Antibody Fv variants against a DUF1918 domain-containing protein

The target, a DUF1918 domain-containing protein: MSFEEDDVVVLHDEHSDFDGEQGTVTQIVETMFGDANYTVSFEDGQETGVPEDNLEAADEAEDDESDADEE

The starting Fv, numbered sequentially along each chain: VH: QVQLVQSGAEVKKPGASVKVSCKASGYTFTSYRMNWVRQAPRQGLEWMGMINPKDGDPRYAQKFKDRVTMTRDTSTSTVYMELSSLRSEDTAVYYCARLGLYLSRLALDYWGQGTLVTVSS VL: DIVMTQTPLSLSVTPGQPASISCRSSESLKYNFGLTFLYWYLHKPGQPPQLLIYLASNRASGVPDRFSGSGSGTDFTLKISRVEAEDVGVYYCMQIASGYLTFGGGTKVEIK

Here is the predicted structure of the unmutated complex.
């Protein structure tokens, strides 16, 4: 799925110091290959040039807050 | 432990075609574009094109677009480069090379061992 | 296509002396995220090309610190602070900024 600026995501990259950590999307660009790539900001730094496939929406597995707003 | 292992040397006659394979291991095959680069004797490095193995979408250098076909087989983690209508100037060592994943670390970081293709009468 | 022009075509260096190789691109190589998509490779006969420098100035893993890359825009330099015998080979710059890869013509480095 595509992400937007300010989305909260989890990084999946075993070669990154931030693998498995939650961060915030701060920039989105279209690459020279036509793909979307992201900057993700973490507590102790950031990753740039992150492909969509390496990100998971942080609230995807915990989607109960949208229901709480209706109650 | 990323490895790119190419098929063996080939000898071909002018007008024939050659198909070189590059088998990848040690990483997620569909997440990295695969490139082909050649070097003819006493010549520089020359990029031929790339393929995105996720969807099979190729991108070819203008010089080769009418003669090159790149394909992949995701079940065997293998990329193929076929060059048709061979000429003597196509004699070269052909390399596959993986294009890195992230733009902040983008590079041709791992290369196959090379495949010598000789075109002679 | 982005044209990559290297100078000199060849370089003969006394061991222990510095070497400098220039690469000029026909267009700026700065693109996404402010990154500069310029690369340096060393190619020795019988071996695949070896990545030395990525994104203009970063040394690849295992590359000695006597190698450094610099430059911006369209003008780039690879420097070897003290040339050693194992540095002999042909050096290539390469760009990815256009999404089509192009190599410079190469610079042969040899020991005199």
């Amino acid at each position: 799925m595509s992400f937007e600026e300010d989305d909260v995501v989890v990084l999946h990259d075993e070669h990154s110091d931030f693998d498995g950590e939650q961060g915030t999307v701060t920039q989105i660009v279209e690459t020279m290959f036509g793909d979307a790539n992201y900057t993700v900001s973490f507590e102790d730094g950031q990753e740039t040039g992150v492909p969509e496939d390496n990100l998971e929406a942080a609230d995807e597995a915990e989607d109960d807050e949208s229901d709480a707003d209706e109650e | 432990q990323v490895q790119l292992v190419q098929s063996g040397a080939e000898v071909k006659k002018p007008g024939a075609s050659v198909k070189v394979s590059c088998k990848a291991s040690g990483y997620t095959f569909t997440s990295y574009r695969m490139n082909w680069v050649r070097q003819a004797p006493r010549q520089g490095l020359e990029w031929m094109g790339m393929i995105n193995p996720k969807d099979g979408d190729p991108r070819y250098a203008q010089k080769f677009k009418d003669r090159v076909t790149m394909t992949r087989d995701t079940s065997t983690s293998t990329v193929y480069m076929e060059l048709s209508s061979l000429r003597s100037e196509d004699t070269a060592v052909y390399y596959c090379a993986r294009l890195g994943l992230y733009l902040s670390r983008l590079a041709l970081d791992y290369w196959g061992q090379g495949t010598l293709v000789t075109v002679s009468s | 296509d982005i044209v990559m022009t290297q100078t000199p075509l060849s370089l003969s260096v006394t061991p222990g002396q510095p070497a400098s190789i220039s690469c000029r691109s026909s267009e700026s190589l700065k693109y996404n995220f402010g990154l500069t998509f310029l690369y340096w490779y060393l190619h020795k006969p019988g071996q695949p090309p070896q990545l030395l420098i990525y994104l203009a100035s970063n040394r690849a893993s295992g590359v000695p610190d006597r190698f450094s890359g610099s430059g911006s825009g369209t003008d780039f330099t690879l420097k070897i602070s003290r040339v050693e015998a194992e540095d002999v080979g042909v050096y290539y710059c390469m760009q990815i900024a256009s999404g089509y890869l192009t190599f410079g013509g190469g610079t042969k480095v040899e020991i005199k």

All structures and binding outcomes described here were predicted by computation, and none was measured in an experiment.

Candidate 1. The starting Fv served as the template, the best design so far. Heavy-chain R59S removed a CDR-H2 arginine that hydrogen-bonded to the backbone of target M32. Versus the template, the variant was predicted to bind equally well and was not kept. Serine made no lasting contact, so that bond appeared dispensable.

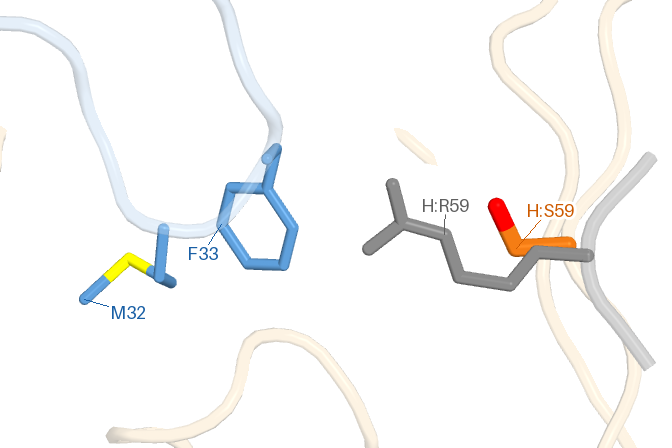
Heavy-chain R59S beside target M32 and F33, with the old side chain gray, the new one orange and target residues blue. Here and below, any dashes link polar atoms that lie close in one sampled model; a bond that most other predictions lack is treated as absent in the text.

Candidate 2. Light-chain Y31L replaced a CDR-L1 tyrosine that rested against target T31 and M32. In the modelled complex, it bound about as favorably as the template, which stayed. Leucine only grazed target M32, suggesting that the ring's packing added little.

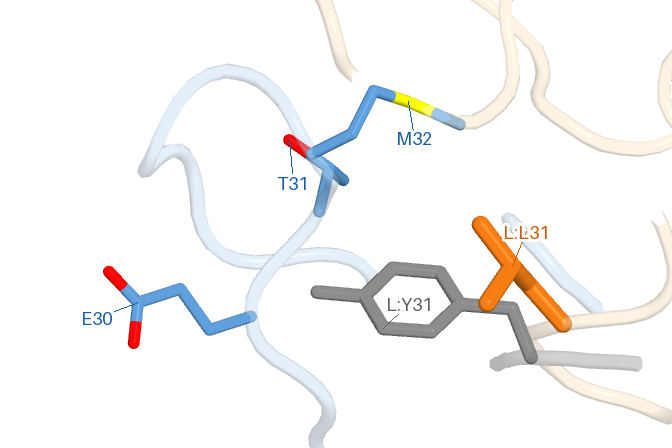
Light-chain Y31L beside target E30, T31 and M32.

Candidate 3. Heavy-chain R105S + light-chain F37L changed a CDR-H3 arginine salt-bridged to target D13 and a CDR-L1 ring lying against target M32. Predicted binding was weaker than the template's, and the pair was dropped. Serine lost the bridge, and leucine scarcely reached the methionine. Either loss, or both, could have been responsible.

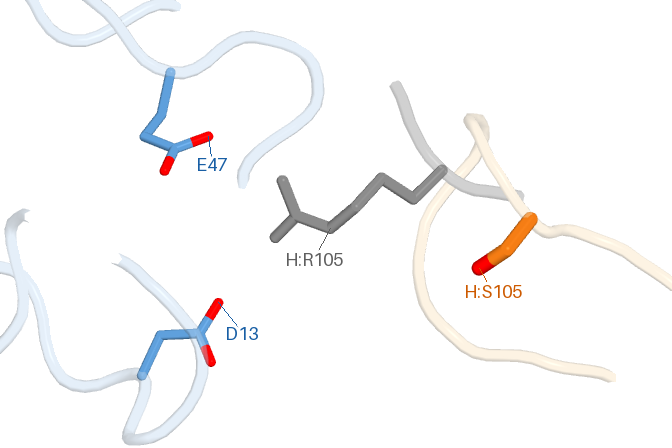
Heavy-chain R105S with target D13 and E47.

Candidate 4. Heavy-chain Y102I replaced a CDR-H3 tyrosine that hydrogen-bonded to target D13 and N54 and lay against both, as well as G49, V50 and P51. The mutation was predicted to leave binding essentially unchanged, and the template stood. Isoleucine retained only the contact with target P51; the contacts did not explain why so much could be lost at so little cost.

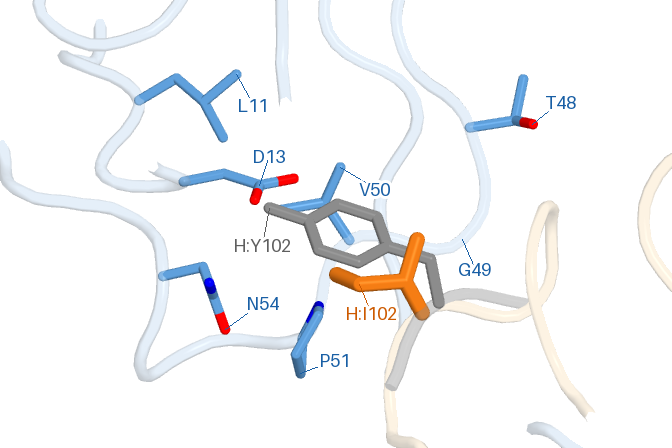
Heavy-chain Y102I among target D13, G49, V50, P51 and N54.

Candidate 5. Light-chain N32Y+S98L altered a CDR-L1 asparagine, which touched target V29 and hydrogen-bonded to the E30 backbone, and a CDR-L3 serine that brushed target M32. Relative to the template, the pair seemed to leave modelled complex formation unaffected and was set aside. The new tyrosine bonded to the backbones of target E30 and M32 and leaned on T31 and M32, while the leucine stayed marginal. Light-chain Y31 lost its packing on that patch, so gain and loss may have cancelled.

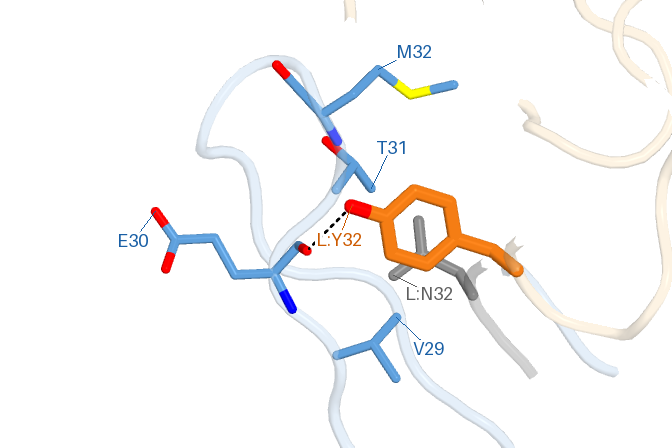
Light-chain N32Y along target V29, E30, T31 and M32.

Candidate 6. Light-chain F33Q replaced a CDR-L1 ring that covered target strand residues Q27, V29, N37 and G49. The variant was predicted to bind about as well as the template and was not adopted. Glutamine hydrogen-bonded to target Q27, and light-chain Y31 gained a bond to the backbone of target T31, perhaps offsetting the lost packing.

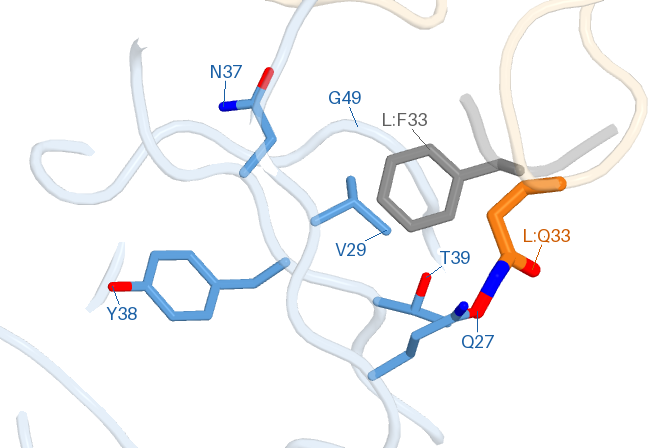
Light-chain F33Q with target Q27, V29, N37 and G49.

Candidate 7. Heavy-chain L101S exchanged a CDR-H3 leucine seated on target loop residue P51. In the modelled complex, it bound less favorably than the template and was discarded. Serine found no stable partner. Heavy-chain R59 also lost its bond to target M32, and heavy-chain Y102 and L103 lost packing against target N54 and T31, respectively. The leucine probably both covered the proline and braced its own loop.

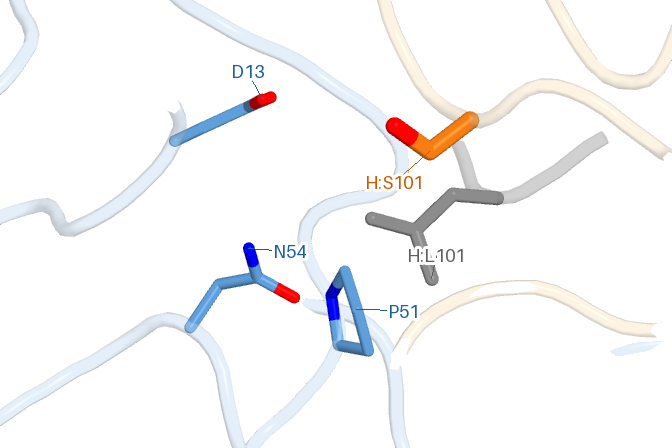
Heavy-chain L101S near target D13, P51 and N54.

Candidate 8. Heavy-chain R59Q + light-chain Y31R changed the arginine bonded to the target M32 backbone and the tyrosine against target T31 and M32. Computed binding was about as strong as that of the template, which remained. Neither new residue engaged the target consistently, again suggesting that both positions were peripheral.

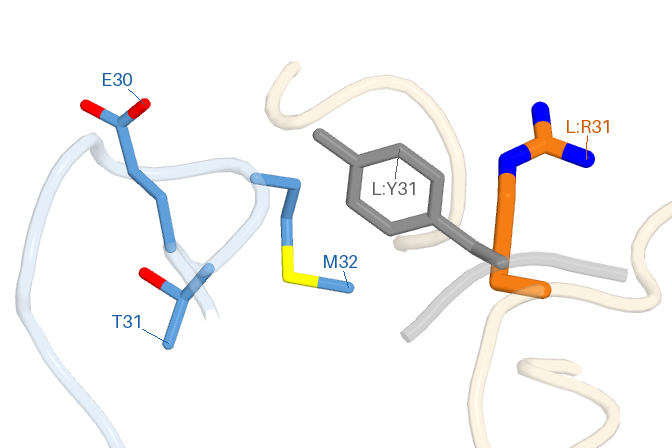
Light-chain Y31R beside target E30, T31 and M32.

Candidate 9. Light-chain Y31D+F33V removed two rings, one against target T31 and M32, the other over target Q27, V29, N37 and G49. The pair was predicted to leave binding much the same and was not retained. Aspartate made no persistent contact and valine reached only target Q27, so neither ring appeared essential.

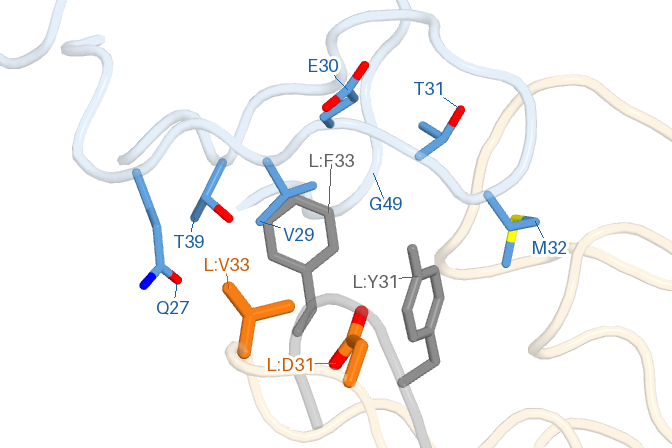
Light-chain Y31D+F33V with target Q27, V29, T31, M32 and G49.

Candidate 10. Heavy-chain L101I swapped the leucine on target P51 for its isomer. Predicted complex formation seemed unaffected, and the template was kept. Isoleucine still sat on the proline. Alongside the serine result, this suggested a need for hydrophobic bulk, with some freedom in branching.

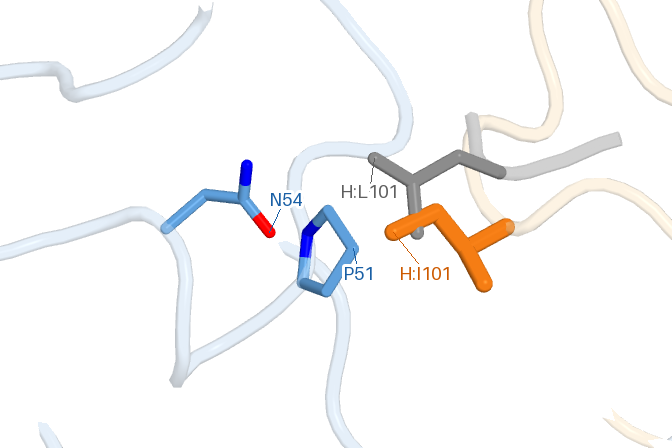
Heavy-chain L101I near target P51 and N54.

Candidate 11. Heavy-chain R59G deleted the side chain that bonded to the backbone of target M32. Versus the template, it was expected to bind equally well and was not taken forward. Glycine, like serine and glutamine, held no contact, consistent with a bond that water could readily replace.

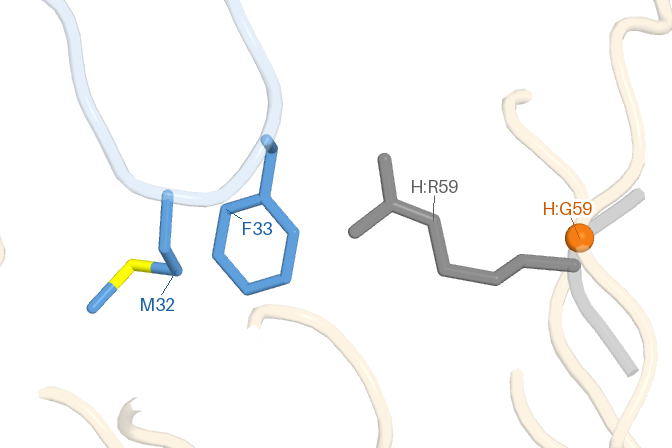
Heavy-chain R59G beside target M32 and F33.

Candidate 12. Light-chain N32L+F33L replaced the asparagine at target V29 and E30 and the ring over target Q27, V29, N37 and G49. In the modelled complex, this variant bound more favorably and became the template. Light-chain L32 settled against target T31 and M32, and light-chain L33 against target V29. Heavy-chain R33 gained a bond to the target F33 backbone, while heavy-chain L103 and light-chain Y31 lost packing against target G49 and T31, respectively. The leucines may have fitted this largely nonpolar stretch better, but neither mutation was tested alone.

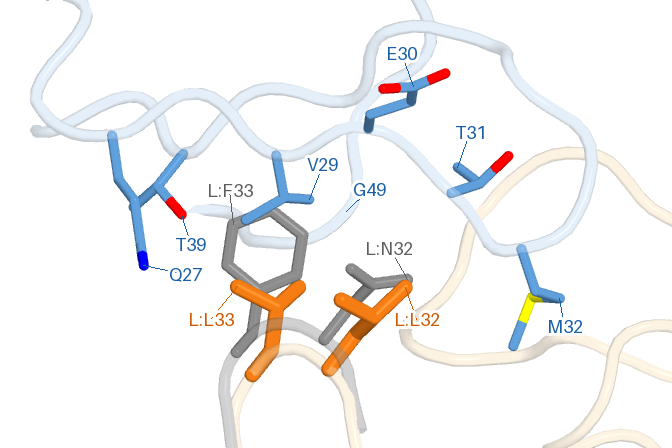
Light-chain N32L+F33L with target Q27, V29, E30, T31 and M32.

Candidate 13. Heavy-chain R33Y changed a CDR-H1 arginine that salt-bridged target D35, lay against target F33 and bonded to its backbone. Predicted binding was stronger than the template's, and the mutation was carried forward. Tyrosine kept the packing against target F33 and hydrogen-bonded to D35; a ring probably suited the phenylalanine while its hydroxyl satisfied the aspartate. Neighboring contacts shifted too: heavy-chain S31, L101 and Y102 picked up target D53, F33 and G49, respectively, although heavy-chain Y102 and L103 gave up some other interactions.

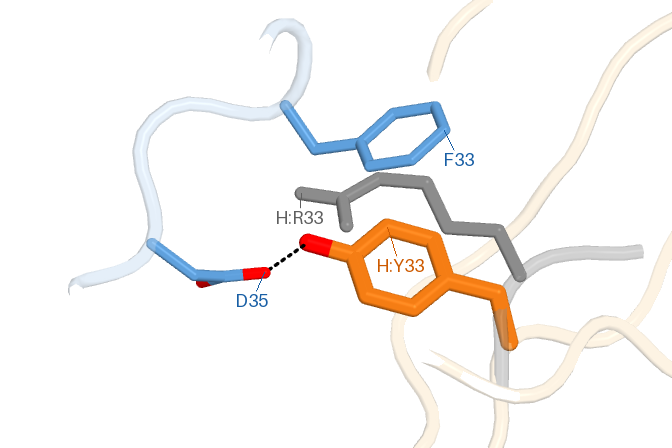
Heavy-chain R33Y with target F33 and D35.

Candidate 14. Light-chain L32R replaced the leucine lying against target T31 and M32. It was predicted to weaken binding, so leucine stayed. Arginine instead touched target V29 and bonded to the E30 backbone, much as the original asparagine had, and several surrounding contacts rearranged. A charged side chain plausibly suited this patch less well than a compact nonpolar one.

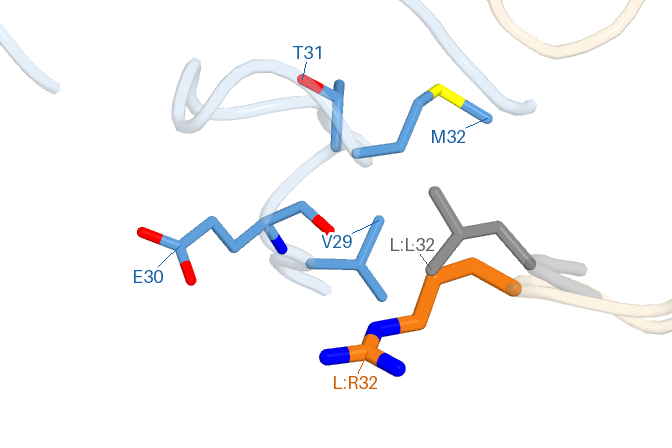
Light-chain L32R along target V29, E30, T31 and M32.

Candidate 15. Heavy-chain S104T added a methyl group to a CDR-H3 serine that only skimmed target T48 and G49. Relative to the template, it seemed to favor complex formation in the prediction and was adopted. Threonine merely brushed target T48, and heavy-chain L106 lost its contact with target F33, so the contacts did not explain the gain. The branched side chain may have steadied the loop.

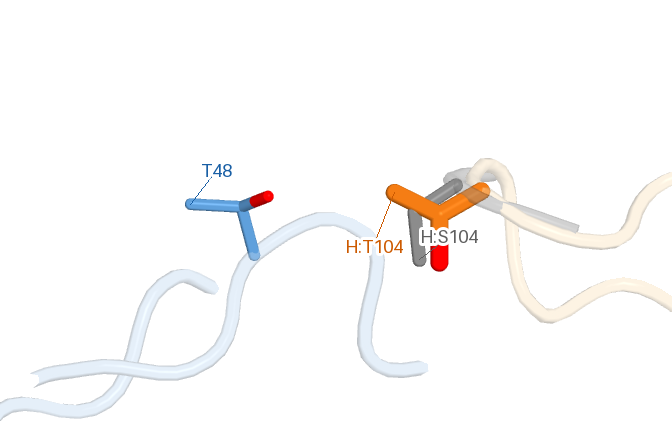
Heavy-chain S104T beside target T48.

Candidate 16. Light-chain F37Y added a hydroxyl to the ring against target M32. It was predicted to bind about as well as the template and was not kept. Tyrosine held the same contact, and heavy-chain L106 regained target F33, apparently without net benefit.

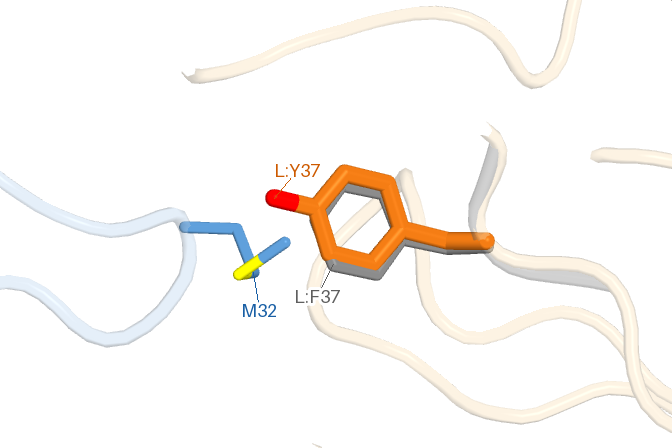
Light-chain F37Y beside target M32.

The best design overall was candidate 15, carrying heavy-chain R33Y+S104T and light-chain N32L+F33L. It was predicted to bind far better than the starting Fv, and its interface was modelled with confidence.

Its sequence: VH: QVQLVQSGAEVKKPGASVKVSCKASGYTFTSYYMNWVRQAPRQGLEWMGMINPKDGDPRYAQKFKDRVTMTRDTSTSTVYMELSSLRSEDTAVYYCARLGLYLTRLALDYWGQGTLVTVSS VL: DIVMTQTPLSLSVTPGQPASISCRSSESLKYLLGLTFLYWYLHKPGQPPQLLIYLASNRASGVPDRFSGSGSGTDFTLKISRVEAEDVGVYYCMQIASGYLTFGGGTKVEIK

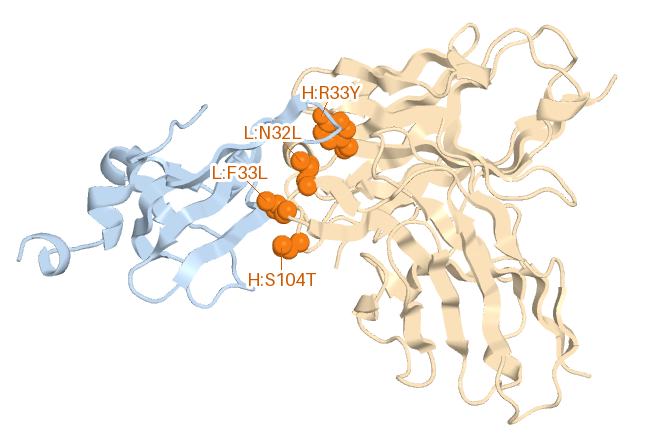
The whole final complex, with the target pale blue, the binder pale orange and side chains that differ from the start as orange spheres.

The predictions favored a hydrophobic surround for the target's M32 and F33 loop. Heavy-chain Y33, M50, L99 and L101 and light-chain I96 enclosed the phenylalanine, with tyrosine preferred over arginine at heavy-chain 33, where it also bonded to target D35. Light-chain Y31, L32 and F37 met the methionine, and leucines were favored as a pair at light-chain 32 and 33. Along target T48 to P51, the preferred heavy chain had leucine or isoleucine at 101 and threonine at 104, with L103 pairing its backbone with target G49. Heavy-chain K54 and R105 supplied salt bridges to target D53 and D13, though neither was tested alone.

The predictions disfavored serine at heavy-chain 101, arginine at light-chain 32, and losing heavy-chain R105 together with the ring at light-chain 37, where phenylalanine or tyrosine served. Heavy-chain 59 and light-chain 31 tolerated every replacement tried, and even the well-connected heavy-chain Y102 could become isoleucine, so extensive contact alone did not mark a residue as necessary for predicted binding.